# A minibinder for tobacco non-specific lipid-transfer protein 1

The target is non-specific lipid-transfer protein 1 from Nicotiana tabacum.

Target sequence: AITCGQVTSNLAPCLAYLRNTGPLGRCCGGVKALVNSARTTEDRQIACTCLKSAAGAISGINLGKAAGLPSTCGVNIPYKISPSTDCSKVQ

Starting binder: MSLKEAAAELDRIFERMERIIEEDGTKRQARAAKRDFLRFMASLSPTQRRIFIKKFSVFMRIMMAALNKQIANGPGDDGDDDEESQ

Computed backbone of the complex, before any changes:
């Protein structure tokens, strides 16, 4: 199964964009890598939980940008990256 | 150094890390940013260090992992071995 370290490592290039301190840069490549590495329902639920926790713990995250990140990068993620997401319902 | 001045310097260090990661910085750049961050944290008083770790621990952990990845996999230059003391 994937770990939270792997999940957040893939999305580290997004932090500047999400914190409004830089452009997208390599962010969407990281998002795609995360989607490709989360191959099971369990992996996707773990990723959801990890991103939910990080979104609430990192100072300065624009939550609107975080929630819209899958659309911005053109990937299909079956949940919103948000502190309010119910990860138990992720397929 | 006052807490306010230390926070400003830490912000500058964080911004450099962000640039390296988002712009696919070289291995040398990533090693230098890592060294500068660790040296800066070591230069702080124990009280200041504790304050910044408490406030930024999640961000710091993610950024350190990303810099280590950049050191391992980033655009290299010849002679990488002479830059791996850490």
């Amino acid at each position: 199964a994937i770990t939270c370290g792997q999940v957040t490592s893939n999305l580290a290039p997004c932090l500047a964009y999400l914190r409004n301190t830089g452009p997208l840069g390599r962010c969407c490549g990281g998002v795609k890598a995360l989607v490709n590495s989360a191959r099971t329902t369990e992996d996707r639920q773990i990723a959801c939980t990890c991103l939910k926790s990080a979104a609430g713990a990192i100072s300065g995250i624009n939550l609107g940008k975080a929630a819209g990140l899958p659309s911005t990068c053109g990937v299909n993620i079956p949940y919103k990256i948000s502190p309010s997401t119910d990860c138990s319902k992720v397929q | 150094m006052s807490l306010k001045e230390a926070a400003a310097e830490l912000d500058r260090i964080f911004e450099r890390m962000e640039r390296i990661i988002e712009e696919d910085g070289t291995k040398r750049q990533a090693r230098a940013a890592k060294r500068d961050f660790l040296r800066f944290m070591a230069s702080l008083s124990p009280t200041q260090r504790r304050i910044f770790i408490k406030k930024f621990s999640v961000f710091m952990r993610i950024m350190m992992a990303a810099l280590n990845k950049q050191i391992a996999n980033g655009p290299g230059d010849d002679g990488d071995d002479d830059e791996e003391s850490q």

All structures and outcomes are computed rather than measured, with each effect judged by comparing predicted interfaces.

## The end of helix 1 and the face of helix 3

The first mutant combines E22A and F59L, and predicted binding moves sharply upward. On binder helix 1, A22 keeps the backbone hydrogen bond that glutamate made to target R26. On helix 3, L59 lies against target L15, R19 and I58, as phenylalanine did. Binder E15, E18 and E23 gain packing against target T21, R19 and P23 respectively, while binder I62 leaves target L15. The smaller side chains may let helix 1 settle closer, though their effects cannot be separated. Both carry forward.

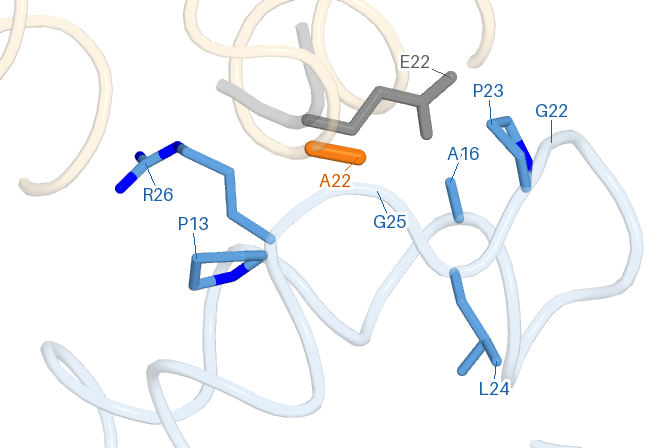
E22A near target P23, G25 and R26, with the old side chain gray, the new one orange and target residues blue. Dashes in these pictures mark polar contacts in a single prediction; some don't hold up in repeat predictions, and the text doesn't count them.

For the I20V and D24G mutant, predicted affinity stays about level with the best design so far. Binder position 20 has no stable contact either way. Glycine in the loop at 24 gives up a salt bridge to target R26 and only grazes it, so that bridge seems dispensable. Neither substitution is kept.

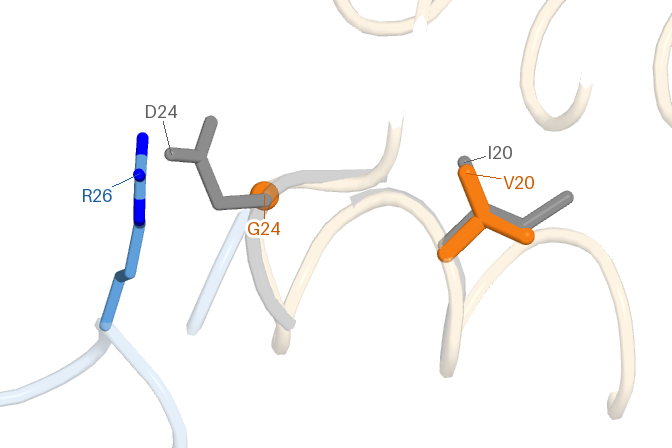
D24G and I20V, shown with target R26.

Together, A22V, D24W and L59Y make predicted binding much weaker. The original residues meet target R26 and the L15, R19 and I58 patch, but the mutant cannot be placed reliably, so there are no new contacts to explain the loss. It is set aside.

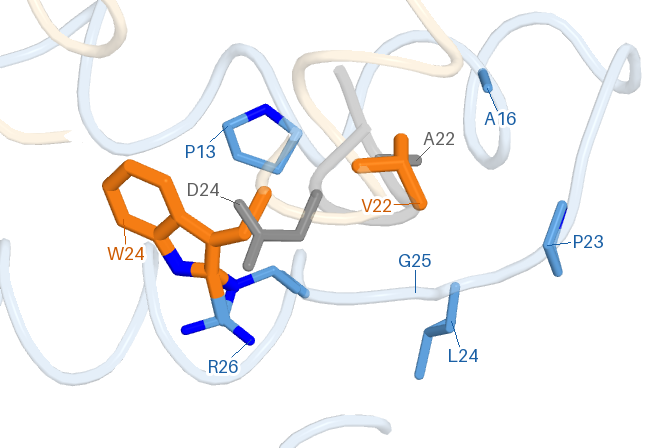
A22V and D24W, with target residues including P13, P23 and R26.

With D24W and K69Y, predicted binding shows no real shift. Tryptophan still rests on target R26, without the salt bridge, and tyrosine loses the lysine's hydrogen bond to target S9. New packing of binder R19 on target G22 and P23 may compensate, or the lost polar contacts may be worth little. The best design so far stands.

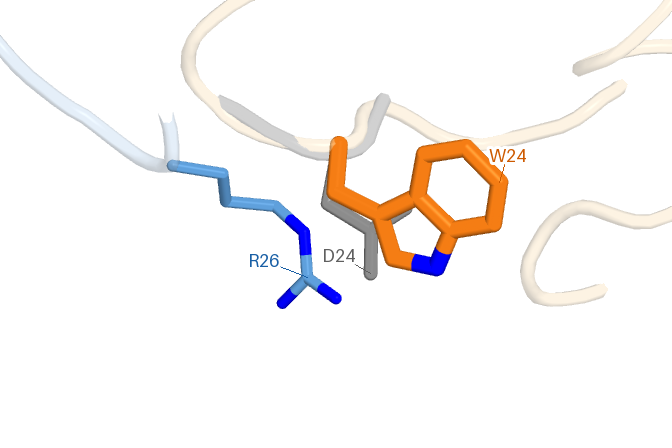
D24W beside target R26.

For I21L, A32S and I62A together, modelled affinity falls steeply, and the mutant is dropped. Binder L21 retains target A12 and P13, and position 32 has no lasting contact. Binder I62, however, spanned target T8, A12 and I58, whereas alanine reaches only T8. Binder F56 and V58 also lose their usual partners. I suspect that removing this hydrophobic bulk unseats helix 3, although I62A is not tested alone.

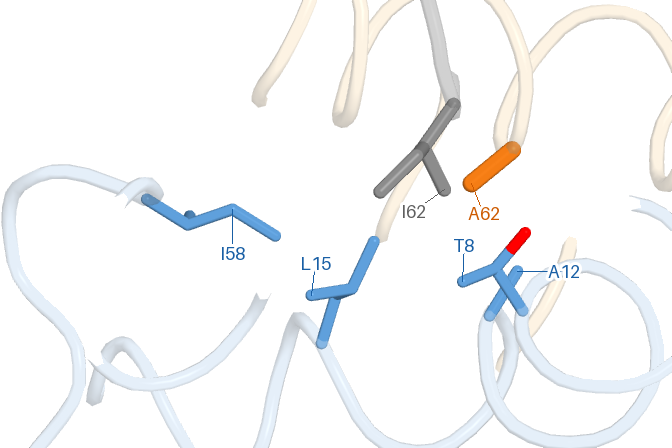
I62A with target T8, A12, L15 and I58.

A22E with D24E makes predicted binding weaker. Binder E22 keeps the backbone bond to target R26 and adds contacts with R26 and P23, while E24 loses the salt bridge. Binder E18, E23 and I62 each shed some packing. Since losing that bridge was tolerated before, the larger, charged residue at 22 is the likelier cause. Neither change is retained.

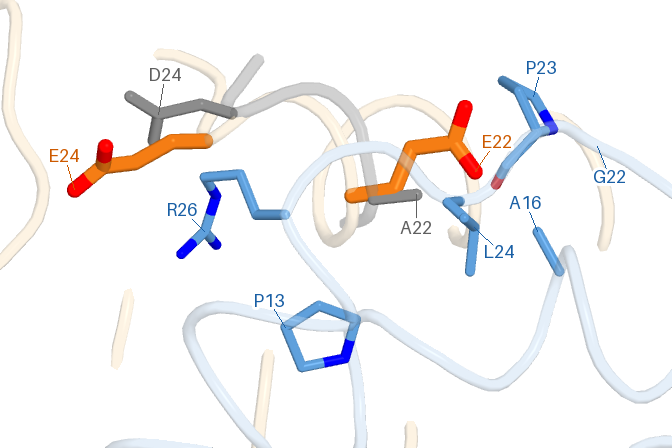
A22E and D24E near target G22, P23 and R26.

## Around target R19 and the L15–I58 patch

E18A and V58L send predicted binding downward. Binder E18 formed a salt bridge with target R19 and a hydrogen bond to T21; alanine can make neither, and simply touches target L15 and A16. Leucine at 58 trades target A57 for A54 while keeping I58, and binder L59 loses target L15 and R19. A new bridge from binder D11 to target R19 apparently cannot make up the difference, and the pair is discarded.

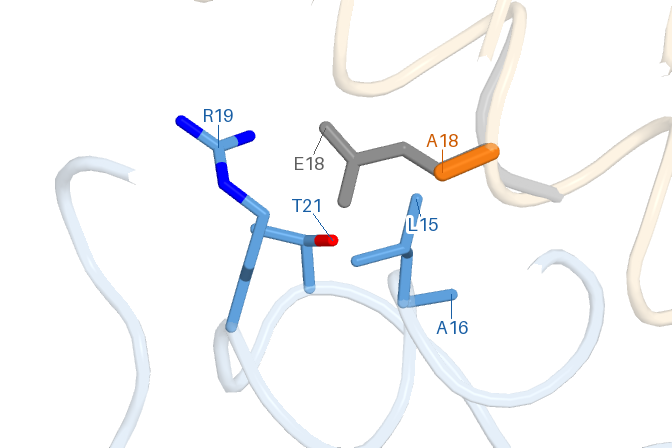
E18A among target L15, A16, R19 and T21.

For the D11E, D24G and A32S mutant, predicted affinity rises. Binder D11 had no stable partner, but glutamate, one methylene longer, forms a salt bridge with target R19. G24 largely lets go of target R26, and position 32 still makes no regular contact. The added bridge is the most plausible source of the gain, though it is not isolated. All three substitutions enter the best design so far.

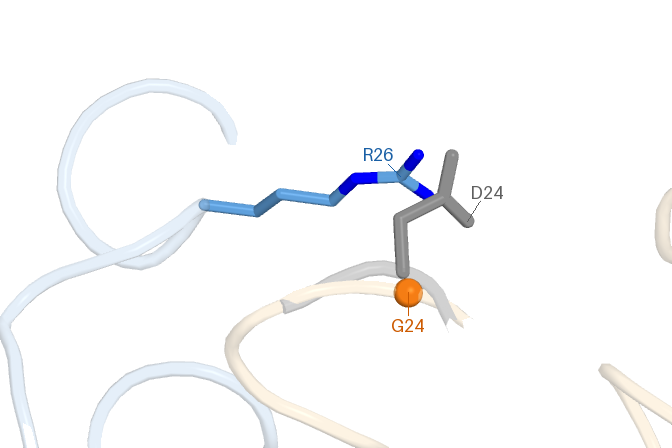
D24G next to target R26.

F56L and L59V together weaken modelled binding. Binder L56 only brushes target S59, where phenylalanine packed. V59 holds target I58 but loses L15 and R19, and binder V58 and I62 both come away from I58. Valine is probably too short to span this patch, and the lost ring may contribute. The binder keeps F56 and L59.

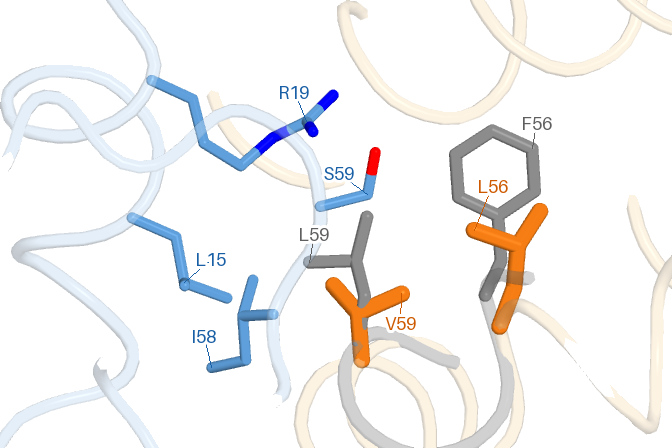
L59V and F56L with target L15, R19, I58 and S59.

With V58L and M63L, predicted binding edges upward. Binder L58 again exchanges target A57 for A54. L63 packs against target L15, which methionine scarcely reached, and binder I62 shifts from target I58 to L15. Better burial of that leucine could explain the small gain, and both substitutions carry forward. The result also points to E18A as the liability in the earlier pairing with V58L.

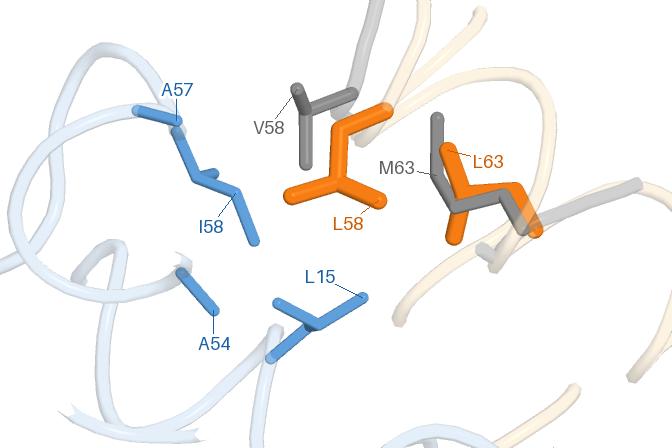
V58L and M63L with target L15, A54, A57 and I58.

For I62V with G79D, expected affinity stays roughly level. Valine preserves the isoleucine's contacts with target T8, A12 and L15, and binder position 79 has no stable partner in either form. A smaller branched side chain thus seems sufficient at 62. Neither substitution is adopted.

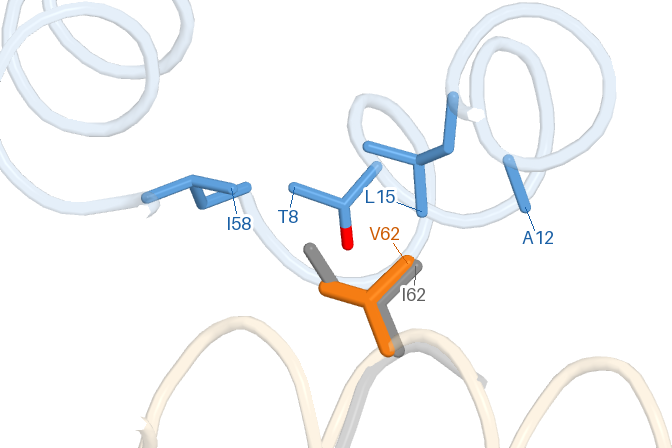
I62V with target T8, A12, L15 and I58.

## The middle of helix 1 and the surface around target A12

A7K, E18A and I20V make predicted binding weaker, and are left behind. Binder positions 7 and 20 have no persistent contacts before or after. Alanine at 18 keeps only target A16, losing R19 and T21, and binder E23 slips off target P23. Both mutants containing E18A have now fallen back, which suggests that the glutamate's polar contacts matter even with E11 present.

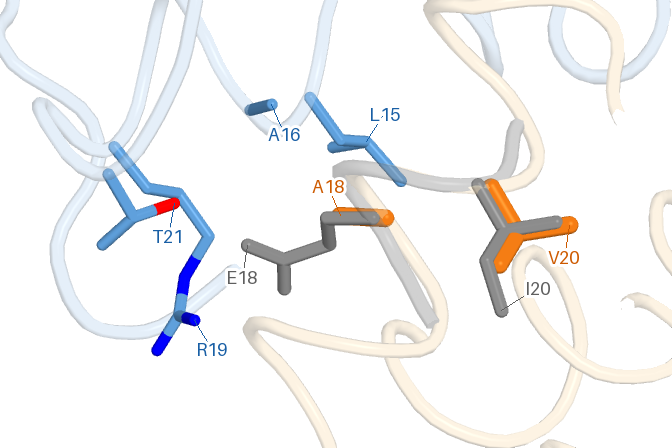
E18A and I20V, shown with target L15, A16, R19 and T21.

With I21V and S45T, predicted binding hardly moves. Valine covers target A12 and P13 as isoleucine did, so this small nonpolar surface apparently does not need the extra carbon. Neither residue at binder position 45 engages the target consistently. The best design so far is unchanged.

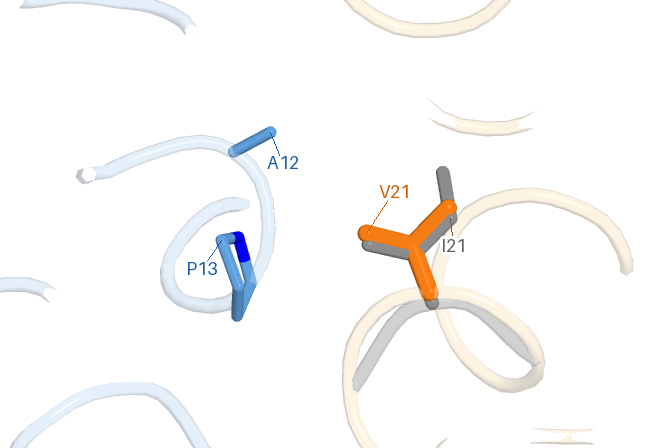
I21V against target A12 and P13.

For the E15Y and L63I mutant, computed affinity falls. Tyrosine lies against target T21 as glutamate did, but binder R19 loses its hydrogen bond to the T21 backbone. Isoleucine at 63, branching nearer the main chain than leucine, almost loses target L15. Either change could be responsible, despite new polar contacts from binder K69 to target S9 and from binder G79 and D81 to target R26. Both are dropped.

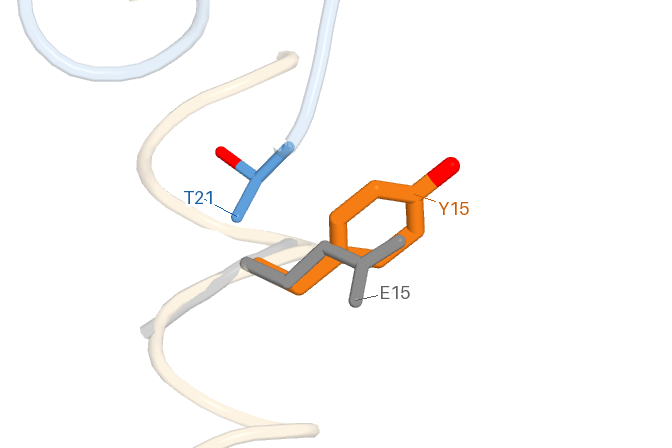
E15Y beside target T21.

E15S with A66W leaves predicted binding essentially no different. Serine maintains the contact with target T21, suggesting that binder position 15 needs no charge. Tryptophan packs against target A12, which alanine only skimmed, yet the pair brings no net benefit and is not kept.

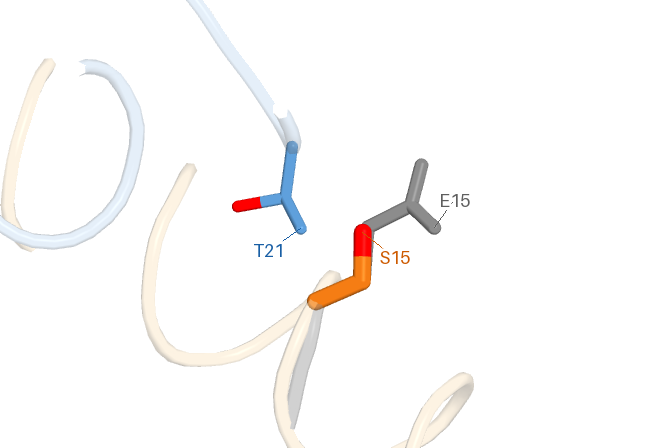
E15S beside target T21.

## The whole interface

The best design overall carries D11E, E22A, D24G, A32S, V58L, F59L and M63L. Its interface is modelled with confidence, and it is predicted to bind far better than the start.

Final sequence: MSLKEAAAELERIFERMERIIAEGGTKRQARSAKRDFLRFMASLSPTQRRIFIKKFSLLMRILMAALNKQIANGPGDDGDDDEESQ

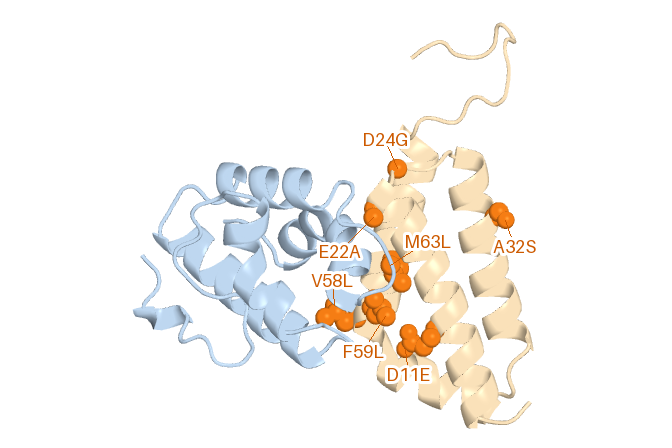
The final complex, with the target pale blue, the binder pale orange and side chains that differ from the start as orange spheres.

On binder helix 1, the predictions favor glutamates at 11 and 18 to pair with target R19, with E18 also bonding to target T21. They favor isoleucine or valine at 21 over target A12 and P13, and alanine at 22, where the backbone supplies the bond to target R26. A salt bridge from binder position 24 appears optional.

On helix 3, they favor a hydrophobic face: F56 against target S59, leucines at 58, 59 and 63 across target A54, I58 and L15, and isoleucine or valine at 62 against target T8, A12 and L15.

Because the substitutions came in groups, the warnings are inferences too. The predictions argue against alanine at binder position 18 or 62, larger residues at 22, aromatic or shorter ones at 59, and possibly tyrosine at 15, leucine at 56 and isoleucine at 63.